Scientist: The target is a GYD domain-containing protein from Trebonia sp.: MSTYLYHLVQTPATLAKLIAAPEDRRQTIEPIYKAVGGSVLGFWYGVGGTDVYVLGDLPDDVVATALATRVTSSGAFSSVTTTKLLTVADMLTALGGSAATAAYRAPGEPA

The starting binder is a nanobody, numbered sequentially along its chain: DVQLQASGGGSVQAGGSLRLSCVASQNVSRFLLLGWYRQVPGSQRERVALIVLDSVTYAGSVEGRFTISRDNAKNSIYLQMNNLKPEDSAVYYCRADLFFSYWGQGTQVTVSS

In silico complex, binder last:
Amino acid sequence: MSTYLYHLVQTPATLAKLIAAPEDRRQTIEPIYKAVGGSVLGFWYGVGGTDVYVLGDLPDDVVATALATRVTSSGAFSSVTTTKLLTVADMLTALGGSAATAAYRAPGEPA
Amino acid sequence: DVQLQASGGGSVQAGGSLRLSCVASQNVSRFLLLGWYRQVPGSQRERVALIVLDSVTYAGSVEGRFTISRDNAKNSIYLQMNNLKPEDSAVYYCRADLFFSYWGQGTQVTVSS
């Protein structure tokens, strides 16, 4: 289980359809995430309405990519960007690995 | 637009089997979600079975008795319904999602005791 941020840019055609028939897109995608064992953590629009940001948990990179590629192939978005995120706990673990590396000193280096 | 044609409904006695079919106007491998829902008069449509990407889920009331599948070569999804019960009587609708949701016209399933 990992956390992913999608940034999606809606096309003018998609916006035209949503203006004609507004819908709660978060409610539409929540069952999709649930069915693959994930969950939606947040759903936002950028001011102006063309940018969509979806934060959620998904099982792995393959599932996240499979979702992104289908969304991209729908033609509803001109851009779909996937960012895999580290938790604070993950980052602390990574920094602890740097602490283990810091125990190594080259000859002549100060402590 | 996506068009879906559902078929295979009918009348059966309890304990019997039916296979529902739904033919899509596009390659079914492109959809985010493929599924079957059912509705009795006066109630909301309820989820029966979904394929989301490659994950399959079922409503608890049908798990072990119903199987959803797809055939990409025929642009079709199926619902194999075994050990049918009177409470399974409903109109069954297929669903497919790209960005928007698309629905079939429904096919009636009637299970008599």
């Amino acid at each position: 289980m990992s956390t992913y941020l999608y940034h999606l840019v809606q096309t003018p055609a998609t916006l035209a359809k949503l203006i004609a028939a507004p819908e709660d897109r978060r409610q539409t995608i929540e069952p999709i995430y649930k069915a693959v064992g994930g969950s939606v953590l947040g759903f936002w629009y950028g001011v102006g309405g063309t940018d969509v940001y979806v934060l959620g948990d998904l099982p792995d990179d393959v599932v996240a990519t499979a979702l992104a590629t289908r969304v991209t192939s729908s033609g509803a978005f001109s851009s779909v960007t996937t960012t895999k995120l580290l938790t604070v706990a993950d980052m602390l673990t990574a920094l602890g690995g740097s602490a283990a590396t810091a125990a190594y000193r080259a000859p002549g280096e100060p402590a | 637009d996506v068009q879906l044609q559902a078929s295979g409904g009918g009348s059966v006695q309890a304990g019997g089997s039916l296979r529902l079919s739904c033919v899509a106007s596009q390659n079914v491998s492109r959809f985010l979600l493929l599924g079957w829902y059912r509705q009795v008069p006066g109630s909301q449509r309820e989820r029966v079975a979904l394929i989301v990407l490659d994950s399959v889920t079922y409503a608890g009331s049908v798990e072990g008795r119903f199987t959803i599948s797809r055939d990409n070569a025929k642009n079709s999804i199926y619902l194999q319904m075994n050990n049918l019960k009177p409470e399974d009587s409903a109109v069954y609708y297929c669903r497919a999602d790209l960005f928007f949701s698309y629905w079939g016209q429904g096919t009636q399933v009637t299970v008599s005791s």

Where does it sit?

Colleague: On a largely helical face. The binder's Leu32 in CDR1, with Val52 and Leu53 in CDR2, covers a hydrophobic patch that includes the target's Ile32, Val36 and Leu67. The binder's Phe99 and Phe100 in CDR3 lie around the target's Leu18. Every structure and binding effect we discuss is a computed prediction, not a measurement.

Scientist: What happens with F31D, V52M and F99W, one in each CDR?

Colleague: Computed binding goes down sharply. Originally the binder's Phe31 grazes the target's Arg70, its Val52 rests on the hydrophobic patch, and its Phe99 lies against the target's Leu18, Arg25 and Phe77. The variant has no reliable placement, so contacts cannot tell us which substitution is responsible.

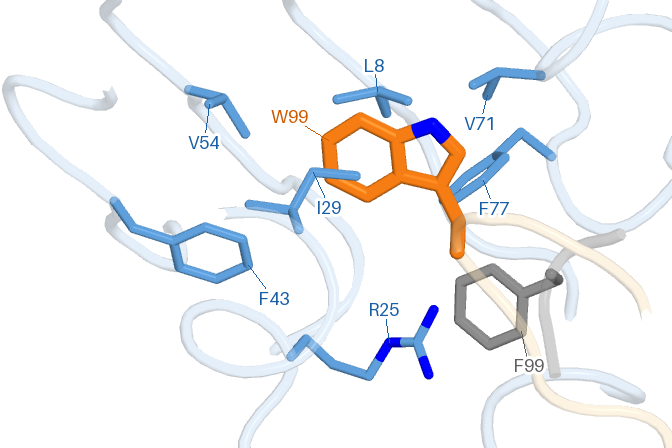
F99W, with the old side chain gray, the new one orange, and target residues including Arg25, Phe43 and Phe77 blue. Dashes in these pictures mark polar contacts in a single prediction; the discussion ignores those that don't recur across predictions.

Scientist: And S55F in CDR2 with L98D and F99W in CDR3?

Colleague: Computed binding goes up, making this the incumbent, the design that later substitutions build on. The binder's Phe55 keeps serine's contact with the target's Val36 and adds Val63. Its Asp98 settles against the target's Ser74, which leucine only brushed. Its Trp99 retains a backbone hydrogen bond to the target's Arg25 while trading Thr14 and Leu18 for Phe43 and Val52. Larger rings plausibly bury more hydrophobic surface, but the credit cannot be divided.

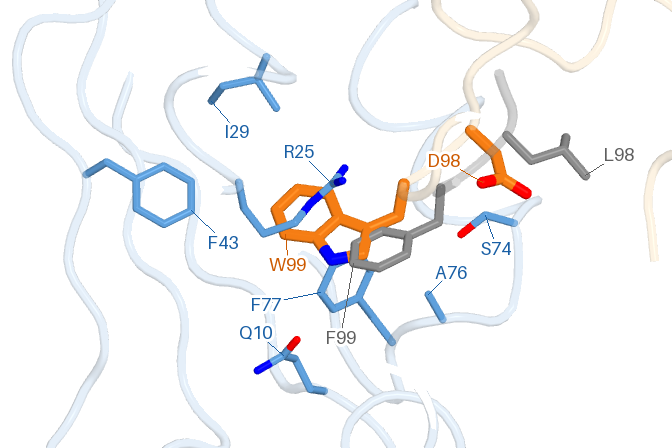
F99W and L98D beside the target's Arg25, Phe43, Ser74 and Phe77.

Scientist: What does T57W do in CDR2?

Colleague: Computed binding holds steady, so the incumbent stays. The tryptophan keeps threonine's contact with the target's Ala35 and adds Lys34. The binder's framework Arg47 gains contact with the target's Pro31 but also nears that lysine, and the like charges may offset the added packing.

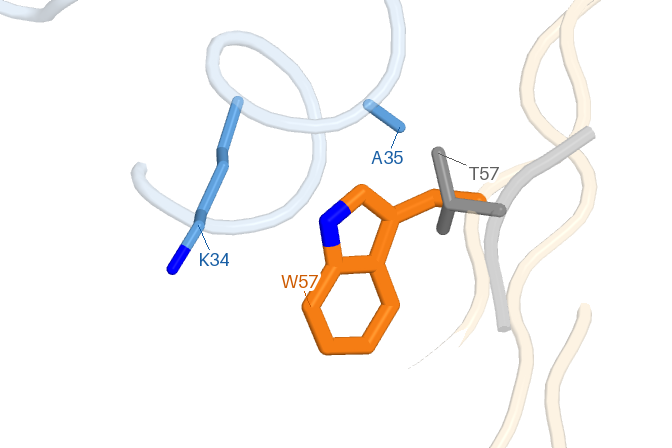
T57W beside the target's Lys34 and Ala35.

Scientist: How about R30S in CDR1 with F55H?

Colleague: That pair sends computed binding down. The binder's position 30 only skims the target with either residue. Its His55 touches the target's Val36 but loses Val63, perhaps because a smaller, more polar ring suits those valines less. The binder's framework Arg70 also approaches the target's Arg70, a possible repulsion.

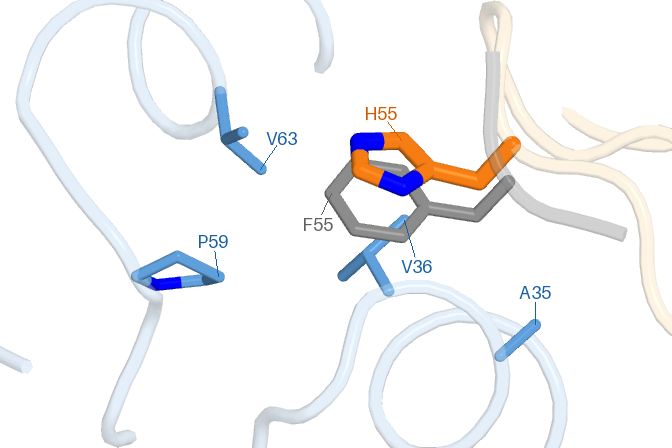
F55H with the target's Ala35, Val36 and Val63.

Scientist: Suppose R30L is combined with R95Y and F100Y in CDR3.

Colleague: Down goes computed binding. The binder's positions 30 and 95 remain marginal. Its Tyr100 keeps the target's Lys17 but exchanges Thr14 and Leu18 for Ala21. A salt bridge forms between the binder's Asp97 and the target's Arg25, yet the binder's Leu32 and Val52 both lose hydrophobic contacts, which may matter more.

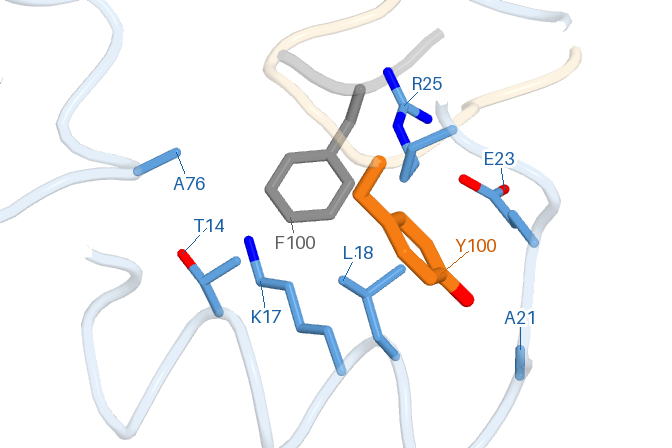
F100Y among the target's Thr14, Lys17, Leu18 and Ala21.

Scientist: What about V52M with D98Q?

Colleague: Computed binding goes down a long way. The binder's Gln98 touches the target's Ser74 as aspartate did, while its Met52 gives up the target's Val36 for Pro31. The binder's Leu53 and Thr57 also lose contacts. A longer side chain may unsettle CDR2, though this variant cannot separate that from removing the aspartate's charge.

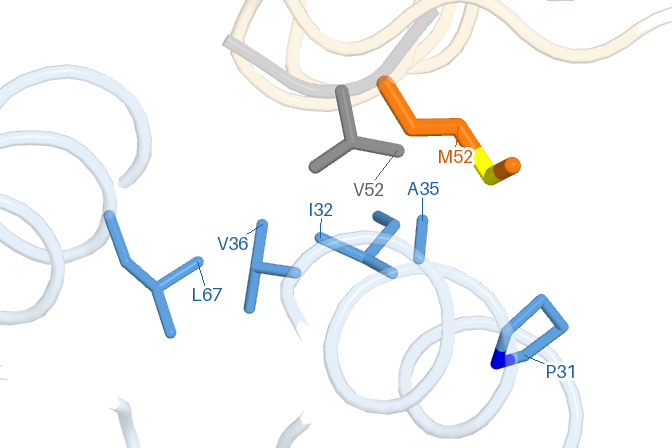
V52M with the target's Pro31, Ile32, Ala35 and Val36.

Scientist: And L53M with F55L, both in CDR2?

Colleague: There is a large drop in computed binding. Both original side chains reach the target's Val63, and neither replacement does. The binder's Met53 picks up the target's Val36, while its Val52 loses that contact. Hydrophobicity is preserved, so shape probably matters here. A new salt bridge from the binder's Asp54 to the target's Arg70 does not rescue the variant.

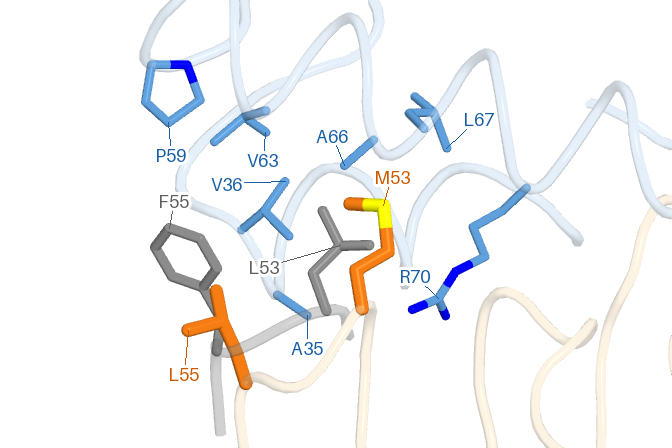
L53M and F55L with the target's Val36, Val63, Leu67 and Arg70.

Scientist: What comes of T57R?

Colleague: Computed binding goes up, and this becomes the incumbent. Arginine still lies against the target's Ala35, as threonine did, and now hydrogen bonds to its backbone. Carbonyls near a helix end are often free to accept such bonds, which could explain the gain. The binder's Trp99 also adds contact with the target's Ile29.

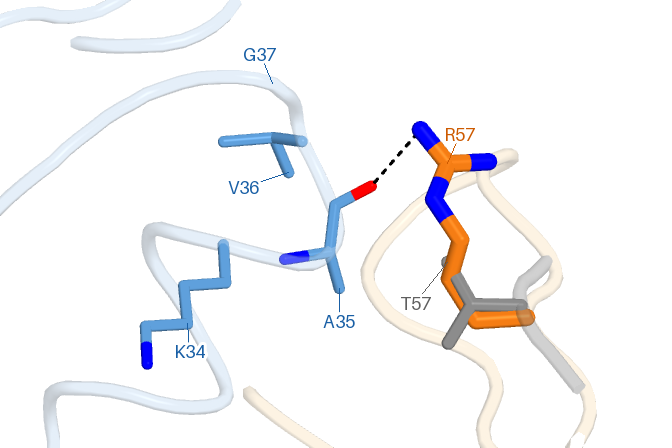
T57R beside the target's Lys34, Ala35, Val36 and Gly37.

Scientist: How does F55I fare?

Colleague: It takes computed binding down steeply. The binder's Phe55 spans the target's Ala35, Val36 and Val63, whereas isoleucine reaches only Val36. The binder's Leu53 loses the target's Val63 too, and its Ser29 loses a backbone hydrogen bond. Serine, histidine and leucine at 55 also miss that valine, suggesting that phenylalanine's reach is what counts.

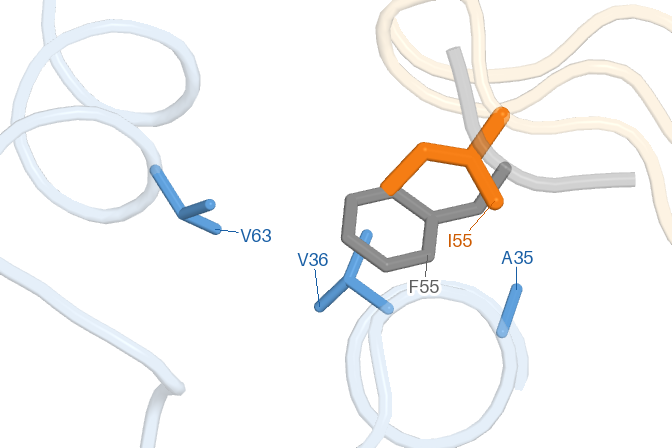
F55I with the target's Ala35, Val36 and Val63.

Scientist: What about S29N and L33G in CDR1?

Colleague: With these, computed binding goes up, and both join the incumbent. The binder's Asn29 keeps serine's backbone hydrogen bond to the target's Arg70 and adds another, as its amide is well suited to do. Its Gly33 gives up most of leucine's contact with the target's Ile32, while its Leu50 and Asp97 gain the target's Pro31 and Thr28 respectively. Either the added bond or a closer fit with less bulk might be responsible.

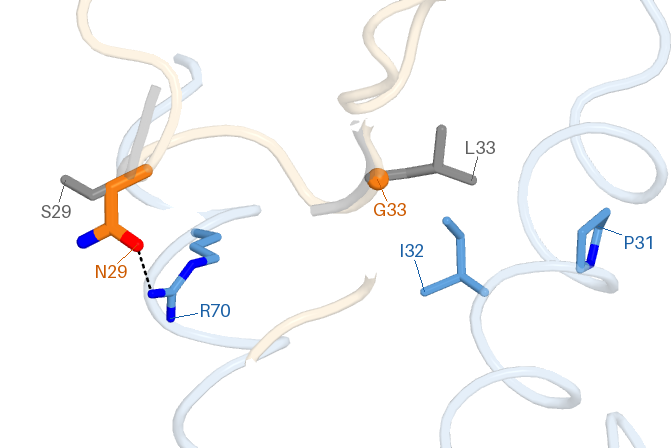
S29N and L33G with the target's Pro31, Ile32 and Arg70.

Scientist: And L50H and L53I in CDR2, with R95P?

Colleague: Computed binding goes down. The binder's His50 keeps the target's Pro31 and adds Ile32, placing a polar ring on nonpolar surface. Its Ile53 loses the target's Arg70, and its Pro95 loses arginine's faint touch on the target's Thr28. The extra hydrogen bond from the binder's Asn29 disappears too, so there are several possible causes.

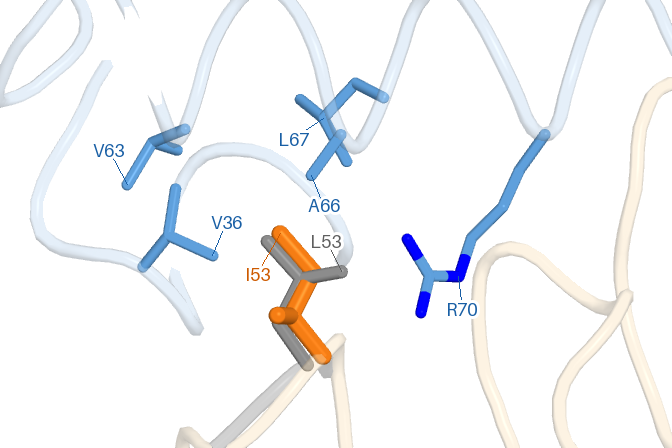
L53I with the target's Val63, Ala66, Leu67 and Arg70.

Scientist: What does L50G do alone?

Colleague: It brings computed binding down. Glycine has no side chain to replace leucine against the target's Pro31. The binder's Arg47 also leaves that proline, and its Arg57 loses the hydrogen bond to the target's Ala35. The leucine therefore seems to support neighbouring contacts as well as its own.

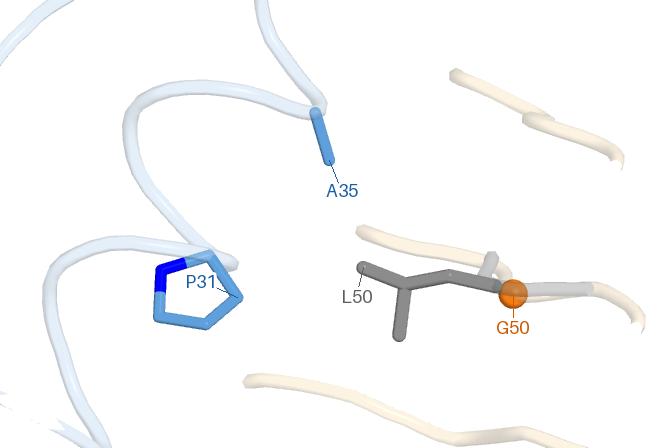
L50G near the target's Pro31 and Ala35.

Scientist: And L32F in CDR1?

Colleague: The result is that computed binding goes down. The binder's Leu32 nestles among the target's Ile32, Leu67 and Val71. Phenylalanine adds the target's Ile29 and Arg70 but loses Leu67. Despite touching more residues, a flat, rigid ring presumably fits this hollow less well.

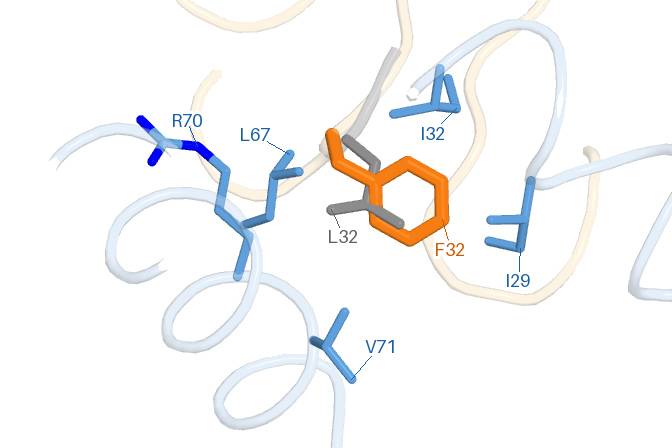
L32F among the target's Ile29, Ile32, Leu67, Arg70 and Val71.

Scientist: What about its neighbour, F31Y?

Colleague: Computed binding is essentially unchanged, and the incumbent stays. Either ring only grazes the target's Arg70, so the hydroxyl likely has little to do. A salt bridge appears between the binder's Asp1 and the target's Lys17, without evident benefit.

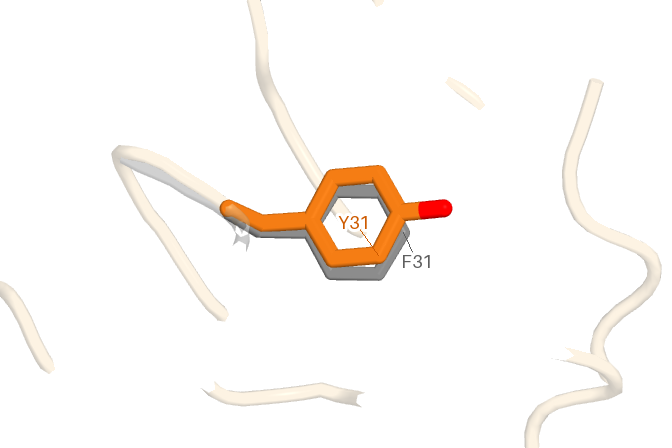
F31Y, with no target residue near enough to be drawn.

Scientist: How does R30L do with S101Q in CDR3?

Colleague: Computed binding stays level, so neither is kept. The binder's Leu30 is as peripheral as arginine was. Its Gln101 meets the target's Thr28 more fully than serine, but its Asp97 loses that contact, which looks like an even trade.

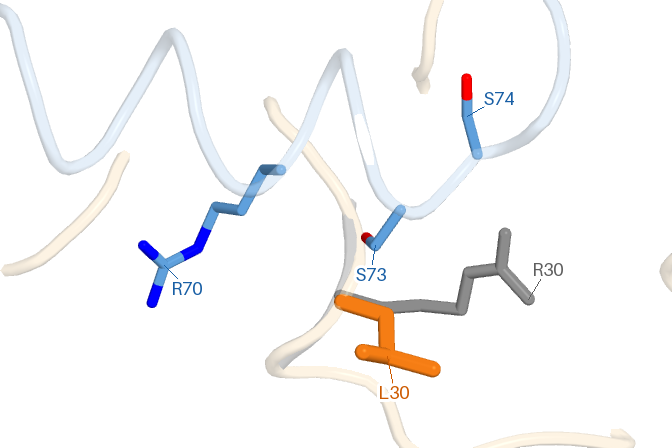
R30L near the target's Arg70, Ser73 and Ser74.

Scientist: And L53I with S101L?

Colleague: Computed binding hardly moves, leaving the incumbent in place. The binder's Ile53 loses the target's Arg70 but retains Val63, Ala66 and Leu67, apparently the more important contacts. Its Leu101 takes over the target's Thr28 from its Asp97.

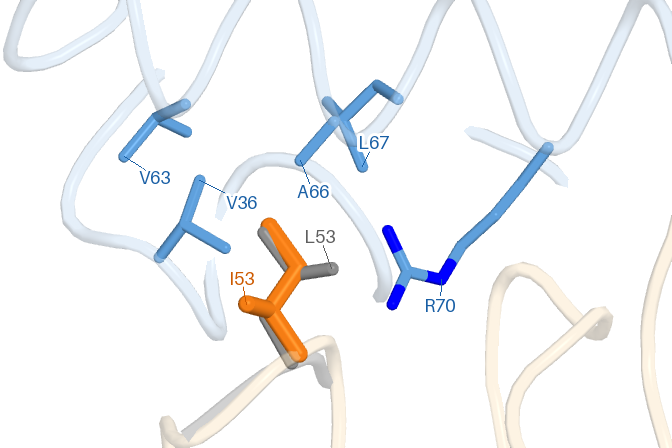
L53I beside the target's Val36, Val63, Leu67 and Arg70.

Scientist: What happens with F55D, W99F and S101Y?

Colleague: Computed binding goes down drastically. No dependable pose emerges, so there are no new contacts to read. Chemically, the binder's position 55 swaps a ring that lay on the target's valines for a charge, its position 99 shrinks, and its marginal position 101 grows. Any of these could contribute.

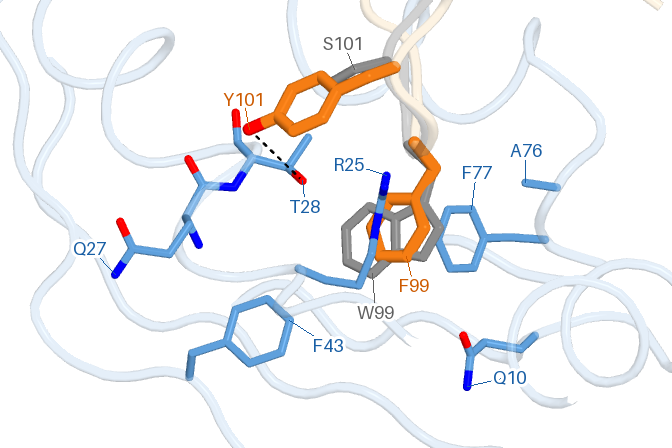
W99F and S101Y with the target's Arg25, Thr28, Phe43 and Phe77.

Scientist: And S101T by itself?

Colleague: It makes no real difference to computed binding, and the incumbent stands. Serine brushes the target's Thr28, and threonine also brushes Glu23 and Arg25. Such glancing contacts probably bury too little to matter.

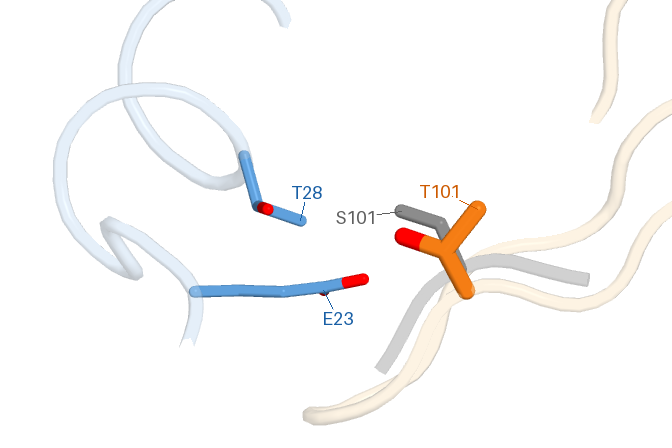
S101T near the target's Glu23 and Thr28.

Scientist: What about L50S with R57H?

Colleague: Computed binding goes down heavily. The binder's His57 preserves arginine's packing and hydrogen bond at the target's Ala35, though it is shorter and mostly uncharged. The binder's Ser50 and Arg47 both lose the target's Pro31, and its Leu53 loses the target's Val63. This echoes L50G, but the histidine may share responsibility.

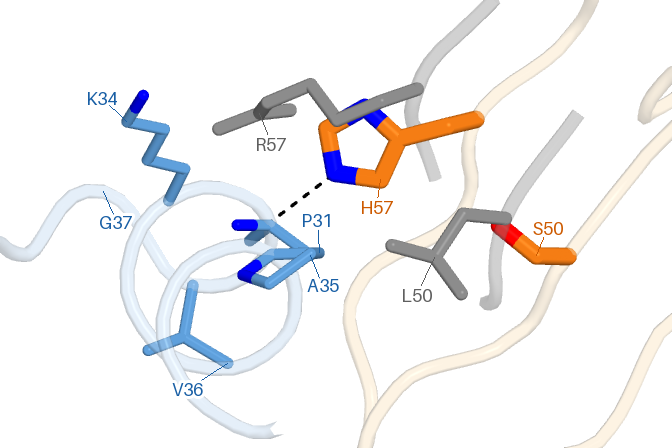
R57H and L50S with the target's Pro31, Lys34 and Ala35.

Scientist: Which design comes out best overall?

Colleague: The incumbent carrying S29N, L33G, S55F, T57R, L98D and F99W. Its computed binding is far above the start's, and its interface is confidently modelled.

Its sequence is: DVQLQASGGGSVQAGGSLRLSCVASQNVNRFLGLGWYRQVPGSQRERVALIVLDFVRYAGSVEGRFTISRDNAKNSIYLQMNNLKPEDSAVYYCRADDWFSYWGQGTQVTVSS

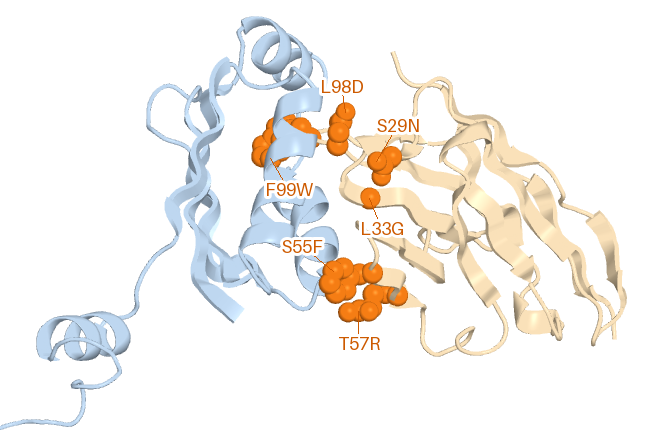
The whole final complex, with the target pale blue, the binder pale orange and side chains that differ from the start as orange spheres.

Scientist: So what does this target want from a binder?

Colleague: The predictions favor closely fitted hydrophobic side chains: the binder's Phe55 across the target's Val36 and Val63, its Leu50 on the target's Pro31, and its Leu32 against the target's Leu67. Single substitutions support each. Combined changes suggest keeping the binder's Val52, leucine or isoleucine at 53, and the aromatic Trp99 and Phe100 near the target's Phe43 and Leu18 respectively.

Around that core, they favor hydrogen bonds from the binder's Arg57 to the target's Ala35 backbone and from the binder's Asn29 to the target's Arg70. The asparagine's gain is shared with the binder's Gly33, just as Asp98 arrives only in combination. The binder's positions 30, 31 and 101 offer little with the residues tried.

Avoid shortening the binder's side chains at 50 or 55, placing a ring at 32, or giving up fitted hydrophobic contacts for a peripheral salt bridge.